Engineer: What surface does this nanobody cover?

Analyst: A patch of helices, strand and loops on a SpoIIAA-like protein from Hymenobacteraceae, mixing hydrophobic side chains with polar and acidic ones.

Engineer: The target sequence is: MESKLELQPVFQNEYIKVSEDRVQRLIYVEWLQHPDSQALRDGFRRLADIVLESKSKYWLSDAKAIHYLEFADQNWLLNEMAPVLKQSQLVKFARLTTQEGMLMMDAARLYEMVGKLTALGITTQLEMFTSKEAALEWLLS

The starting binder is: DVQLVESGGGLVQPGGSLRLSCAASESTIKHYDMAWYRQGPGEQRELVAVIFGDDDTYYADSVKGRFTISRDNAKNMVYLLMSNLRPEDTAVYYCNRFGGFPWGQGTQVTVSS

Backbone model:
């Protein structure tokens, strides 16, 4: 079956654009520019509401415009989004990043964060990709 | 999910060559970023090479010019051609999706005279 999305707009501001495919139960989030801490945190609070309200199974996040995130923001995201993921119906989360972003990723840090989520009983699978095609194939498989 | 099995390791003399293979099943590796890692005795895991979905490549400085990563999407295979091997290349080598977990069993490469 060919992976084809039928996206409807949900929300947009100057930092994020959110679309939904209700048949596939997927939200598609595009980061339009690199956010400061306030914009990042406000964006994720809105995304939390959207994912819970839509009851989506899949989340594709195009984060290629996001550069380095401060450690404090990374920790905030983990703490803020863990209860959201636990409450949600989300099965898979895919993040698109650049090749440079993947190469700069701290694998030990990522492993630690995934371990913390697993210990909290969160079963959502989280994966990183540099190809939208690979991300969609994985999400919808 | 993709299932990955490494093979091709063994004992080789310094200056020798080996080709490691990574067979994928269950799902295609087309478009995926694939990587080889290694872990030597008492050492932390080290990224060795990446082949991205667009066939662009990356190599760690320690192996650049000596190792070549490649893929055959039709056979669902990833390869690591290792040339001019040195004793410090001795390690268990793992194939995985770049950034993926968990690790497989790997394949042992031992470079010794």
């Amino acid at each position: 079956m060919e992976s084809k999305l039928e996206l409807q707009p949900v929300f947009q501001n100057e930092y994020i654009k959110v679309s939904e495919d209700r048949v596939q139960r997927l939200i598609y989030v595009e980061w339009l520019q690199h956010p400061d801490s306030q914009a990042l945190r406000d964006g994720f609070r809105r995304l939390a509401d959207i994912v819970l309200e839509s009851k989506s199974k899949y989340w594709l996040s195009d984060a290629k415009a996001i550069h380095y995130l401060e450690f404090a923001d990374q920790n905030w995201l983990l703490n803020e989004m863990a209860p959201v993921l636990k409450q949600s119906q989300l099965v898979k989360f895919a993040r698109l990043t650049t090749q440079e972003g993947m190469l700069m990723m701290d694998a030990a840090r990522l492993y630690e964060m995934v371990g913390k989520l697993t210990a909290l009983g969160i079963t959502t699978q989280l994966e990183m990709f540099t190809s939208k095609e690979a991300a969609l194939e994985w999400l919808l498989s | 999910d993709v299932q990955l099995v490494e093979s091709g390791g063994g004992l080789v003399q310094p200056g020798g060559s080996l080709r490691l293979s990574c067979a994928a099943s269950e799902s295609t590796i087309k478009h995926y970023d694939m990587a080889w890692y290694r872990q030597g005795p008492g050492e932390q895991r080290e990224l060795v090479a990446v082949i991205f979905g667009d066939d662009d490549t990356y190599y760690a400085d320690s192996v650049k010019g000596r190792f070549t990563i490649s893929r055959d999407n039709a056979k669902n295979m990833v390869y690591l051609l290792m040339s001019n091997l040195r004793p410090e290349d001795t390690a268990v080598y793992y194939c995985n999706r770049f950034g993926g977990f968990p690790w497989g069993q790997g394949t042992q490469v031992t470079v010794s005279s």

Analyst: Every structure and binding effect here is computed, not measured. Numbering runs sequentially along each chain, without an antibody scheme.

Engineer: What happens with binder Asp54 to Glu, in CDR2?

Analyst: Predicted binding is reduced. Asp54 hydrogen-bonds to target Gln99, while Glu finds no lasting partner. The charge is the same, so the extra length probably misplaces the carboxylate.

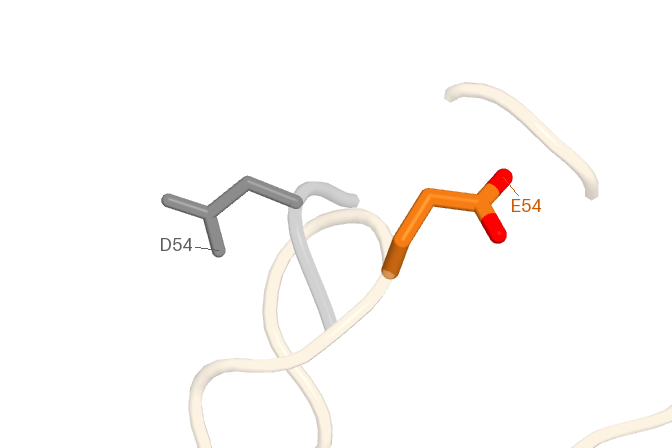
Asp54 to Glu, with the old binder overlaid on the new pose: old side chain gray, new orange, and target residues, blue elsewhere, too distant to draw. Dashes in these pictures mark polar contacts in a single prediction; the text goes by what most predictions agree on, which may be fewer bonds.

Engineer: And nearby Asp56 to Tyr?

Analyst: Predicted binding is essentially unchanged. Either residue only grazes target Gln99, which may explain the tolerance. The starting design remains the current lead.

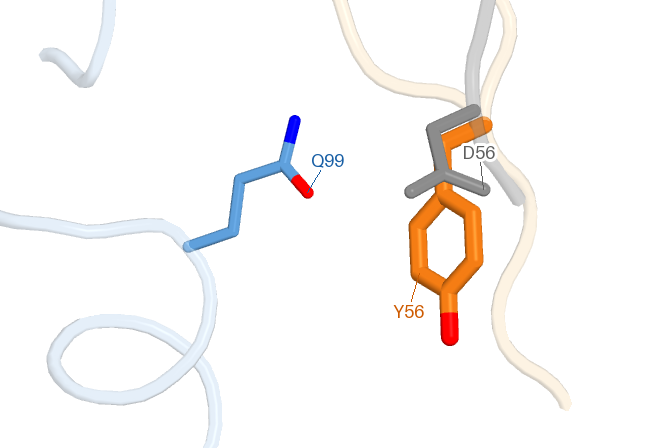
Asp56 to Tyr, beside target Gln99.

Engineer: What about Tyr32 to Phe, Phe52 to Ile, Phe98 to His and Gly100 to Leu together?

Analyst: That variant is predicted to bind far worse. In the current lead, Tyr32 rests against target Phe129 and Ala134, while Phe52 and Phe98 both meet target Leu103. The variant has no reliable placement, and no single mutation can be blamed.

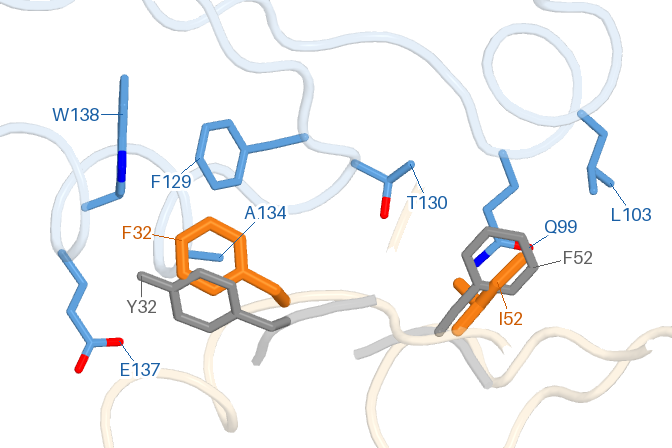
Tyr32 to Phe and Phe52 to Ile, overlaid on the earlier pose near target Leu103, Phe129 and Ala134.

Engineer: Asp33 to Gly, in CDR1?

Analyst: Predicted affinity is far lower. Asp33 lies against target Thr130 and hydrogen-bonds to it. With glycine the pose becomes uncertain, plausibly because a polar anchor is gone and the loop is looser.

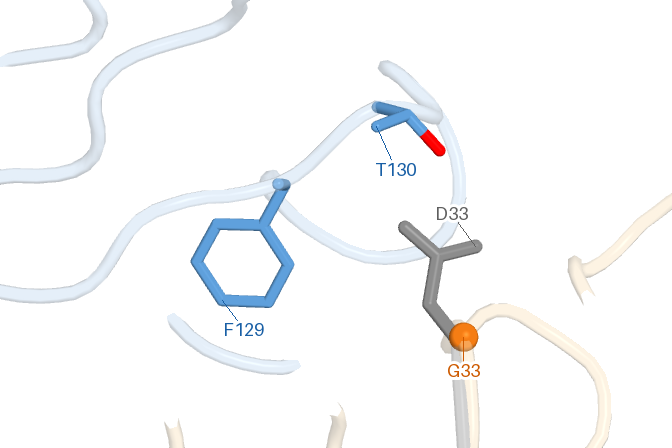
Asp33 to Gly, overlaid on the earlier pose beside target Phe129 and Thr130.

Engineer: How does Phe101 to Leu fare in CDR3?

Analyst: It is predicted to bind about as well. Phe touches target Leu110 and Tyr111; the smaller Leu keeps only Tyr111, apparently enough here. The current lead retains Phe.

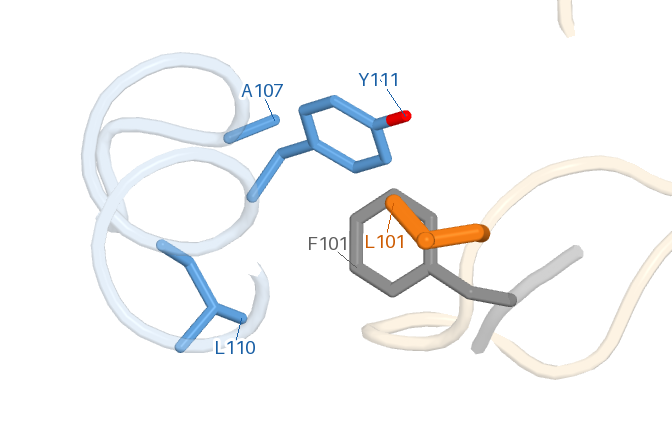
Phe101 to Leu, with target Ala107, Leu110 and Tyr111.

Engineer: And Arg97 to Tyr in the same loop?

Analyst: The variant is predicted to bind worse. Arg97 forms a salt bridge with target Glu127, whereas neutral Tyr makes no consistent contact. Losing the charge pair is the likely cost.

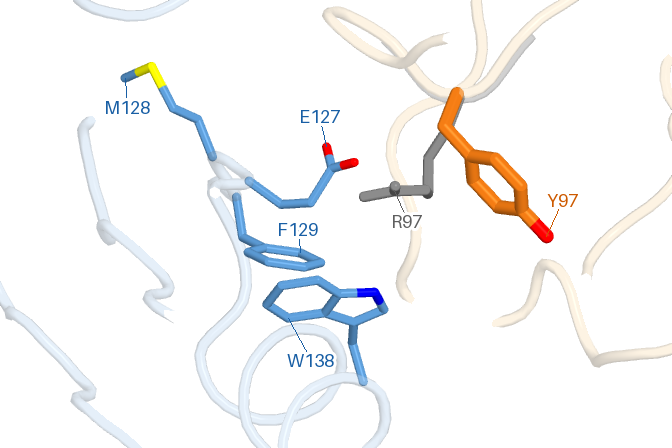
Arg97 to Tyr, near target Glu127, Met128 and Phe129.

Engineer: What does Asp33 to Thr do?

Analyst: It lowers predicted affinity. Thr meets target Met102 instead of bonding to Thr130, and the binder shifts. Its Val50 gains target Leu103, but His31 loses target Glu133 and Asp54 loses target Gln99. As with glycine, the carboxylate's hydrogen bond seems to be missed.

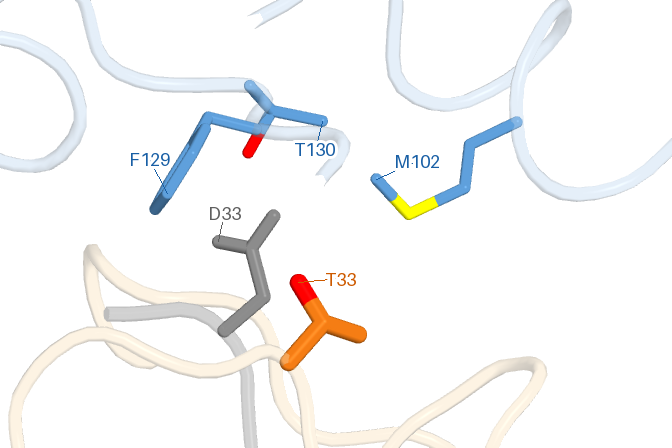
Asp33 to Thr, with target Met102, Phe129 and Thr130.

Engineer: Gly99 to Leu, in CDR3?

Analyst: Predicted binding is improved. Glycine hardly reaches the target, while Leu nestles against its Met102, Met105, Ala107 and Leu110. Covering that hydrophobic patch probably supplies the gain. This variant becomes the current lead.

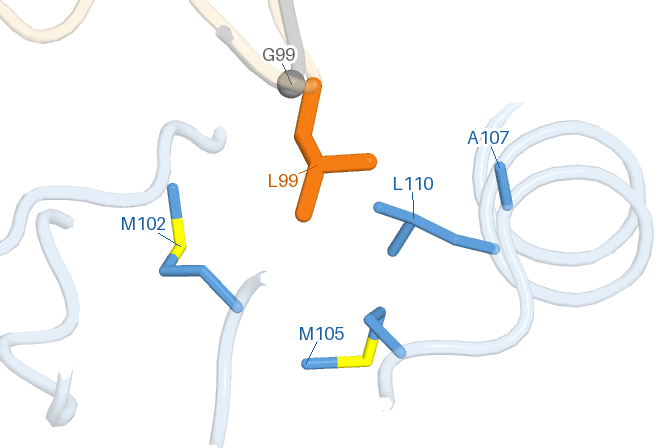
Gly99 to Leu, among target Met102, Met105, Ala107 and Leu110.

Engineer: What about Lys30 to Val, Asp54 to Gly, Tyr58 to Ile and Phe98 to Trp?

Analyst: Predicted binding is sharply reduced. The mutations remove the side chain that bonds to target Gln99 and replace two rings touching target Leu103. No dependable pose emerges, and their separate effects are unknown.

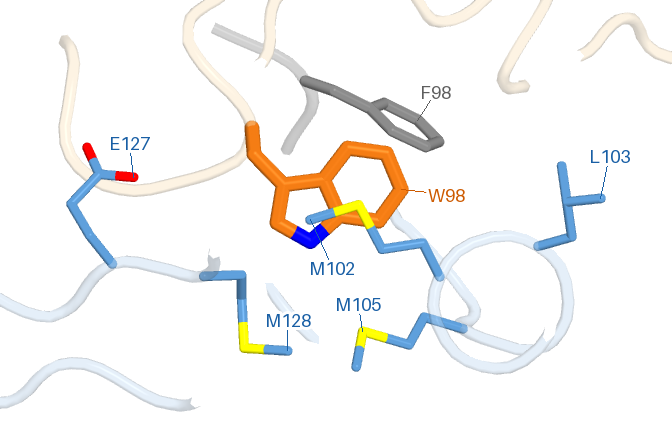
Phe98 to Trp, near target Met102, Leu103 and Met105.

Engineer: And Phe52 to Thr, Asp56 to His, Tyr58 to Leu and Phe101 to His?

Analyst: This combination is predicted to bind much worse. Phe52 and Tyr58 normally cover target Leu103, and Phe101 meets target Tyr111. Smaller or more polar replacements may suit those surfaces poorly, but the variant's placement is too uncertain to tell.

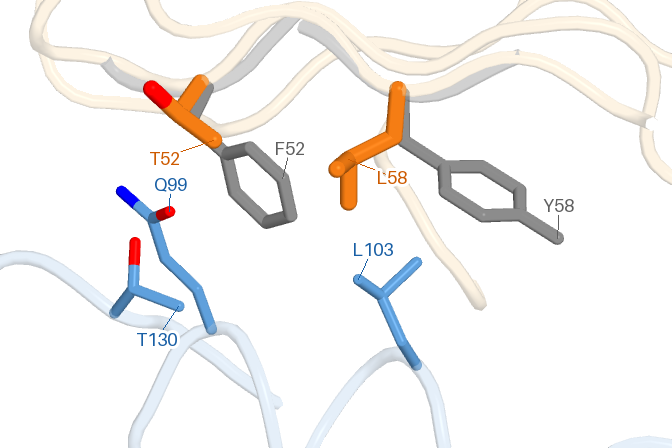
Phe52 to Thr and Tyr58 to Leu, overlaid on the earlier pose by target Gln99, Leu103 and Thr130.

Engineer: What does Phe101 to Leu do with Leu99 present?

Analyst: Predicted affinity stays about level. Both side chains lean on target Tyr111, so little changes, and the current lead keeps Phe.

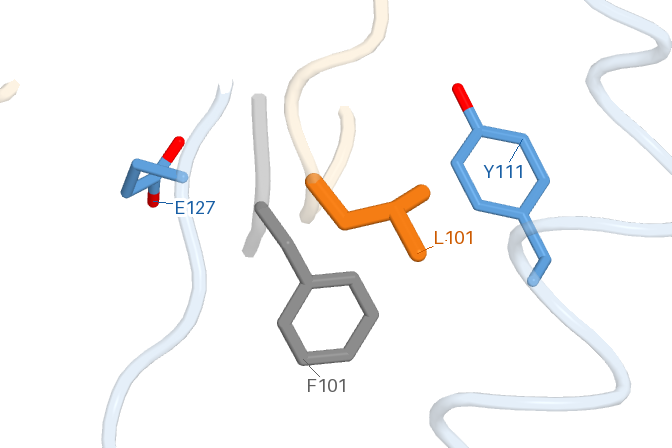
Phe101 to Leu, with target Tyr111 and Glu127.

Engineer: How about His31 to Arg, Tyr58 to Trp, Phe98 to Ile and Gly100 to Arg?

Analyst: Predicted affinity is higher, and all four carry forward. Arg100 forms a salt bridge with target Glu127, which glycine only brushes. Trp58 maintains contact with target Leu103, Ile98 keeps target Met102 but gives up Leu103, and binder Phe52 gains Met102. Arg31 merely skims target Glu133 and Ala134, where His sits closely. The new charge pair may help, but no variant isolates it.

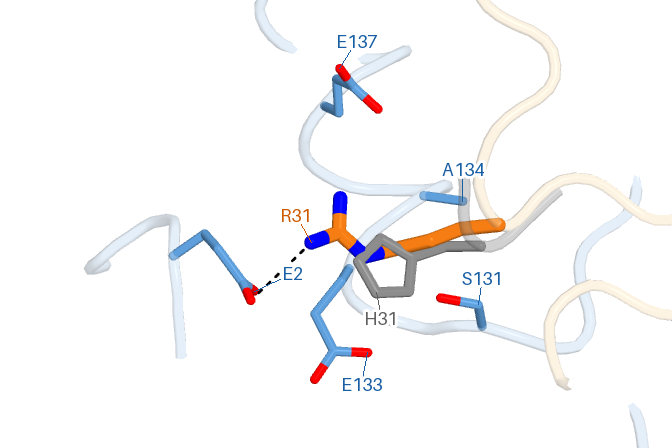
His31 to Arg, near target Ser131, Glu133, Ala134 and Glu137.

Engineer: And Phe101 to Leu on this background?

Analyst: Here it is predicted to bind better, becoming the current lead. Leu keeps target Tyr111 and trades Leu110 for Val114. Binder Asp33 gains target Met102, while framework Tyr37 and Gln44 reach target Tyr111 and Ala108, respectively. Leu99 loses target Met102, Met105 and Ala107. Since this mutation is neutral on two earlier backgrounds, its benefit appears to depend on the surrounding residues.

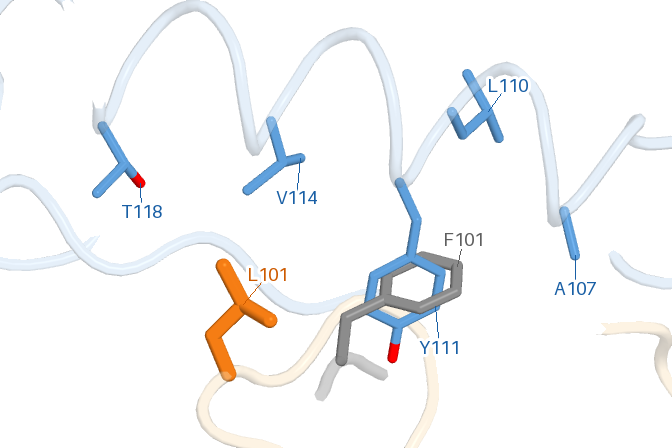
Phe101 to Leu, among target Leu110, Tyr111 and Val114.

Engineer: What about Tyr32 to Gly, Trp58 to Phe, Ile98 to Val and Leu99 to Met?

Analyst: Predicted binding is greatly reduced. Gly32 forfeits tyrosine's packing against target Phe129, Ala134 and Trp138, and its hydrogen bond to Glu137. Phe58 still meets target Leu103. Val98 loses target Met105 but keeps a backbone hydrogen bond with Met128, and Met99 stays on target Leu110 while reaching Val114, Leu126 and Glu127. The missing tyrosine is a plausible cause, though it is not removed alone.

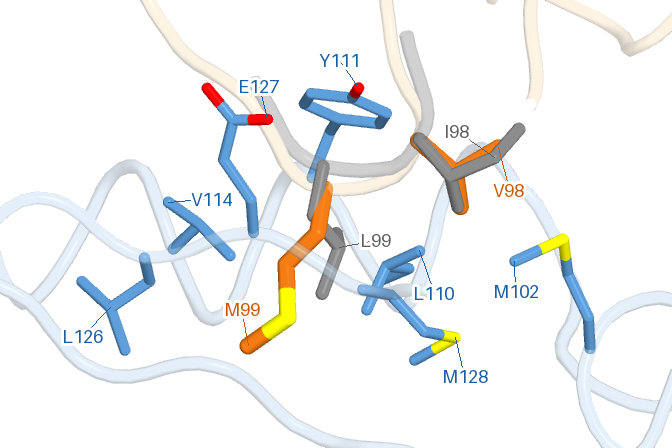
Leu99 to Met and Ile98 to Val, with target Met102, Leu110, Tyr111 and Met128.

Engineer: Asp33 to Leu, Phe52 to Arg, Ile98 to Glu and Leu101 to Ser?

Analyst: Predicted affinity is much lower, with no trustworthy pose. Leu cannot reproduce Asp33's side-chain hydrogen bonding to target Thr130. Charges replace two hydrophobic residues on target Met102, and Ser offers little to target Tyr111 and Val114. Any of these mismatches could contribute.

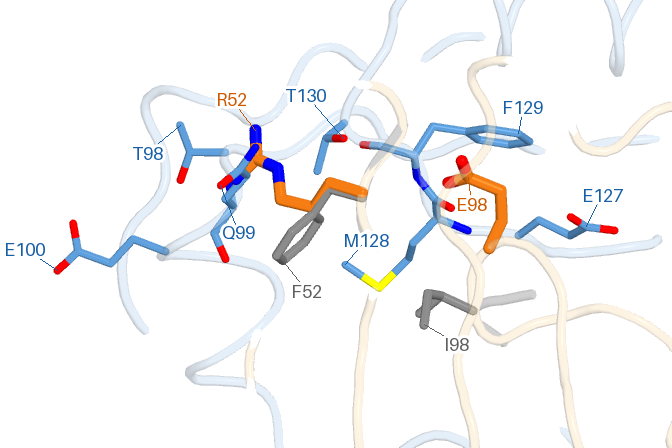
Phe52 to Arg and Ile98 to Glu, overlaid on the earlier pose near target Gln99, Glu127, Met128 and Thr130.

Engineer: And Phe52 to Met alone?

Analyst: It is predicted to bind far worse. The ring lies across target Gln99, Met102, Leu103 and Thr130, and with Met the binder cannot be placed confidently. Hydrophobicity alone seems insufficient; the flat, rigid shape probably matters.

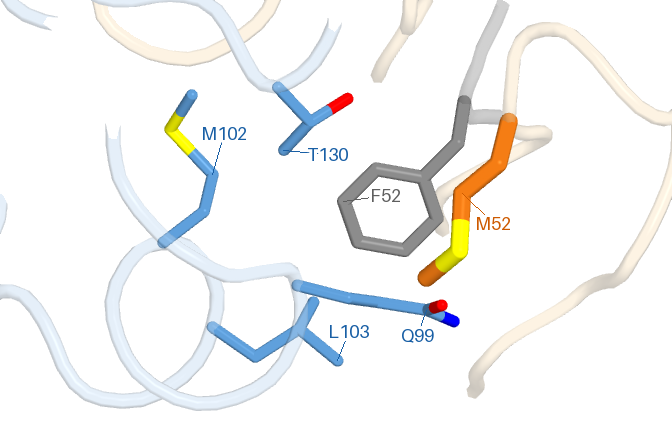
Phe52 to Met, with target Gln99, Met102, Leu103 and Thr130.

Engineer: Which design comes out best overall?

Analyst: The current lead, predicted to bind far better than the start, with a confidently modelled interface. It carries His31 to Arg, Tyr58 to Trp, Phe98 to Ile, Gly99 to Leu, Gly100 to Arg and Phe101 to Leu.

Its sequence is: DVQLVESGGGLVQPGGSLRLSCAASESTIKRYDMAWYRQGPGEQRELVAVIFGDDDTWYADSVKGRFTISRDNAKNMVYLLMSNLRPEDTAVYYCNRILRLPWGQGTQVTVSS

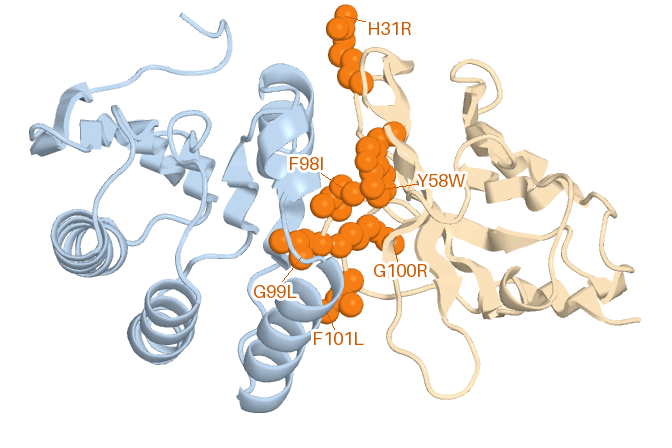
The final complex, with the target pale blue, the binder pale orange and side chains that differ from the start as orange spheres.

Engineer: So what does this target want from a binder?

Analyst: The predictions favor hydrophobic coverage held by well-placed polar anchors. The anchors are Asp33 for target Thr130, the short Asp54 for target Gln99, and positive Arg97 for target Glu127. Aromatic Phe52 covers target Met102 and Leu103, and leucines at 99 and 101 suit the target helix bearing Leu110, Tyr111 and Val114, with Leu101 helping only in context. Tyr32, Trp58, Ile98 and the arginines at 31 and 100 also contact the target, but their value is judged only in combinations.

The predictions argue against removing or reshaping the anchors and against replacing the ring at 52 with a flexible chain. More tentatively, they discourage stripping the side chain from 32 or putting charged and small polar residues against the hydrophobic patch.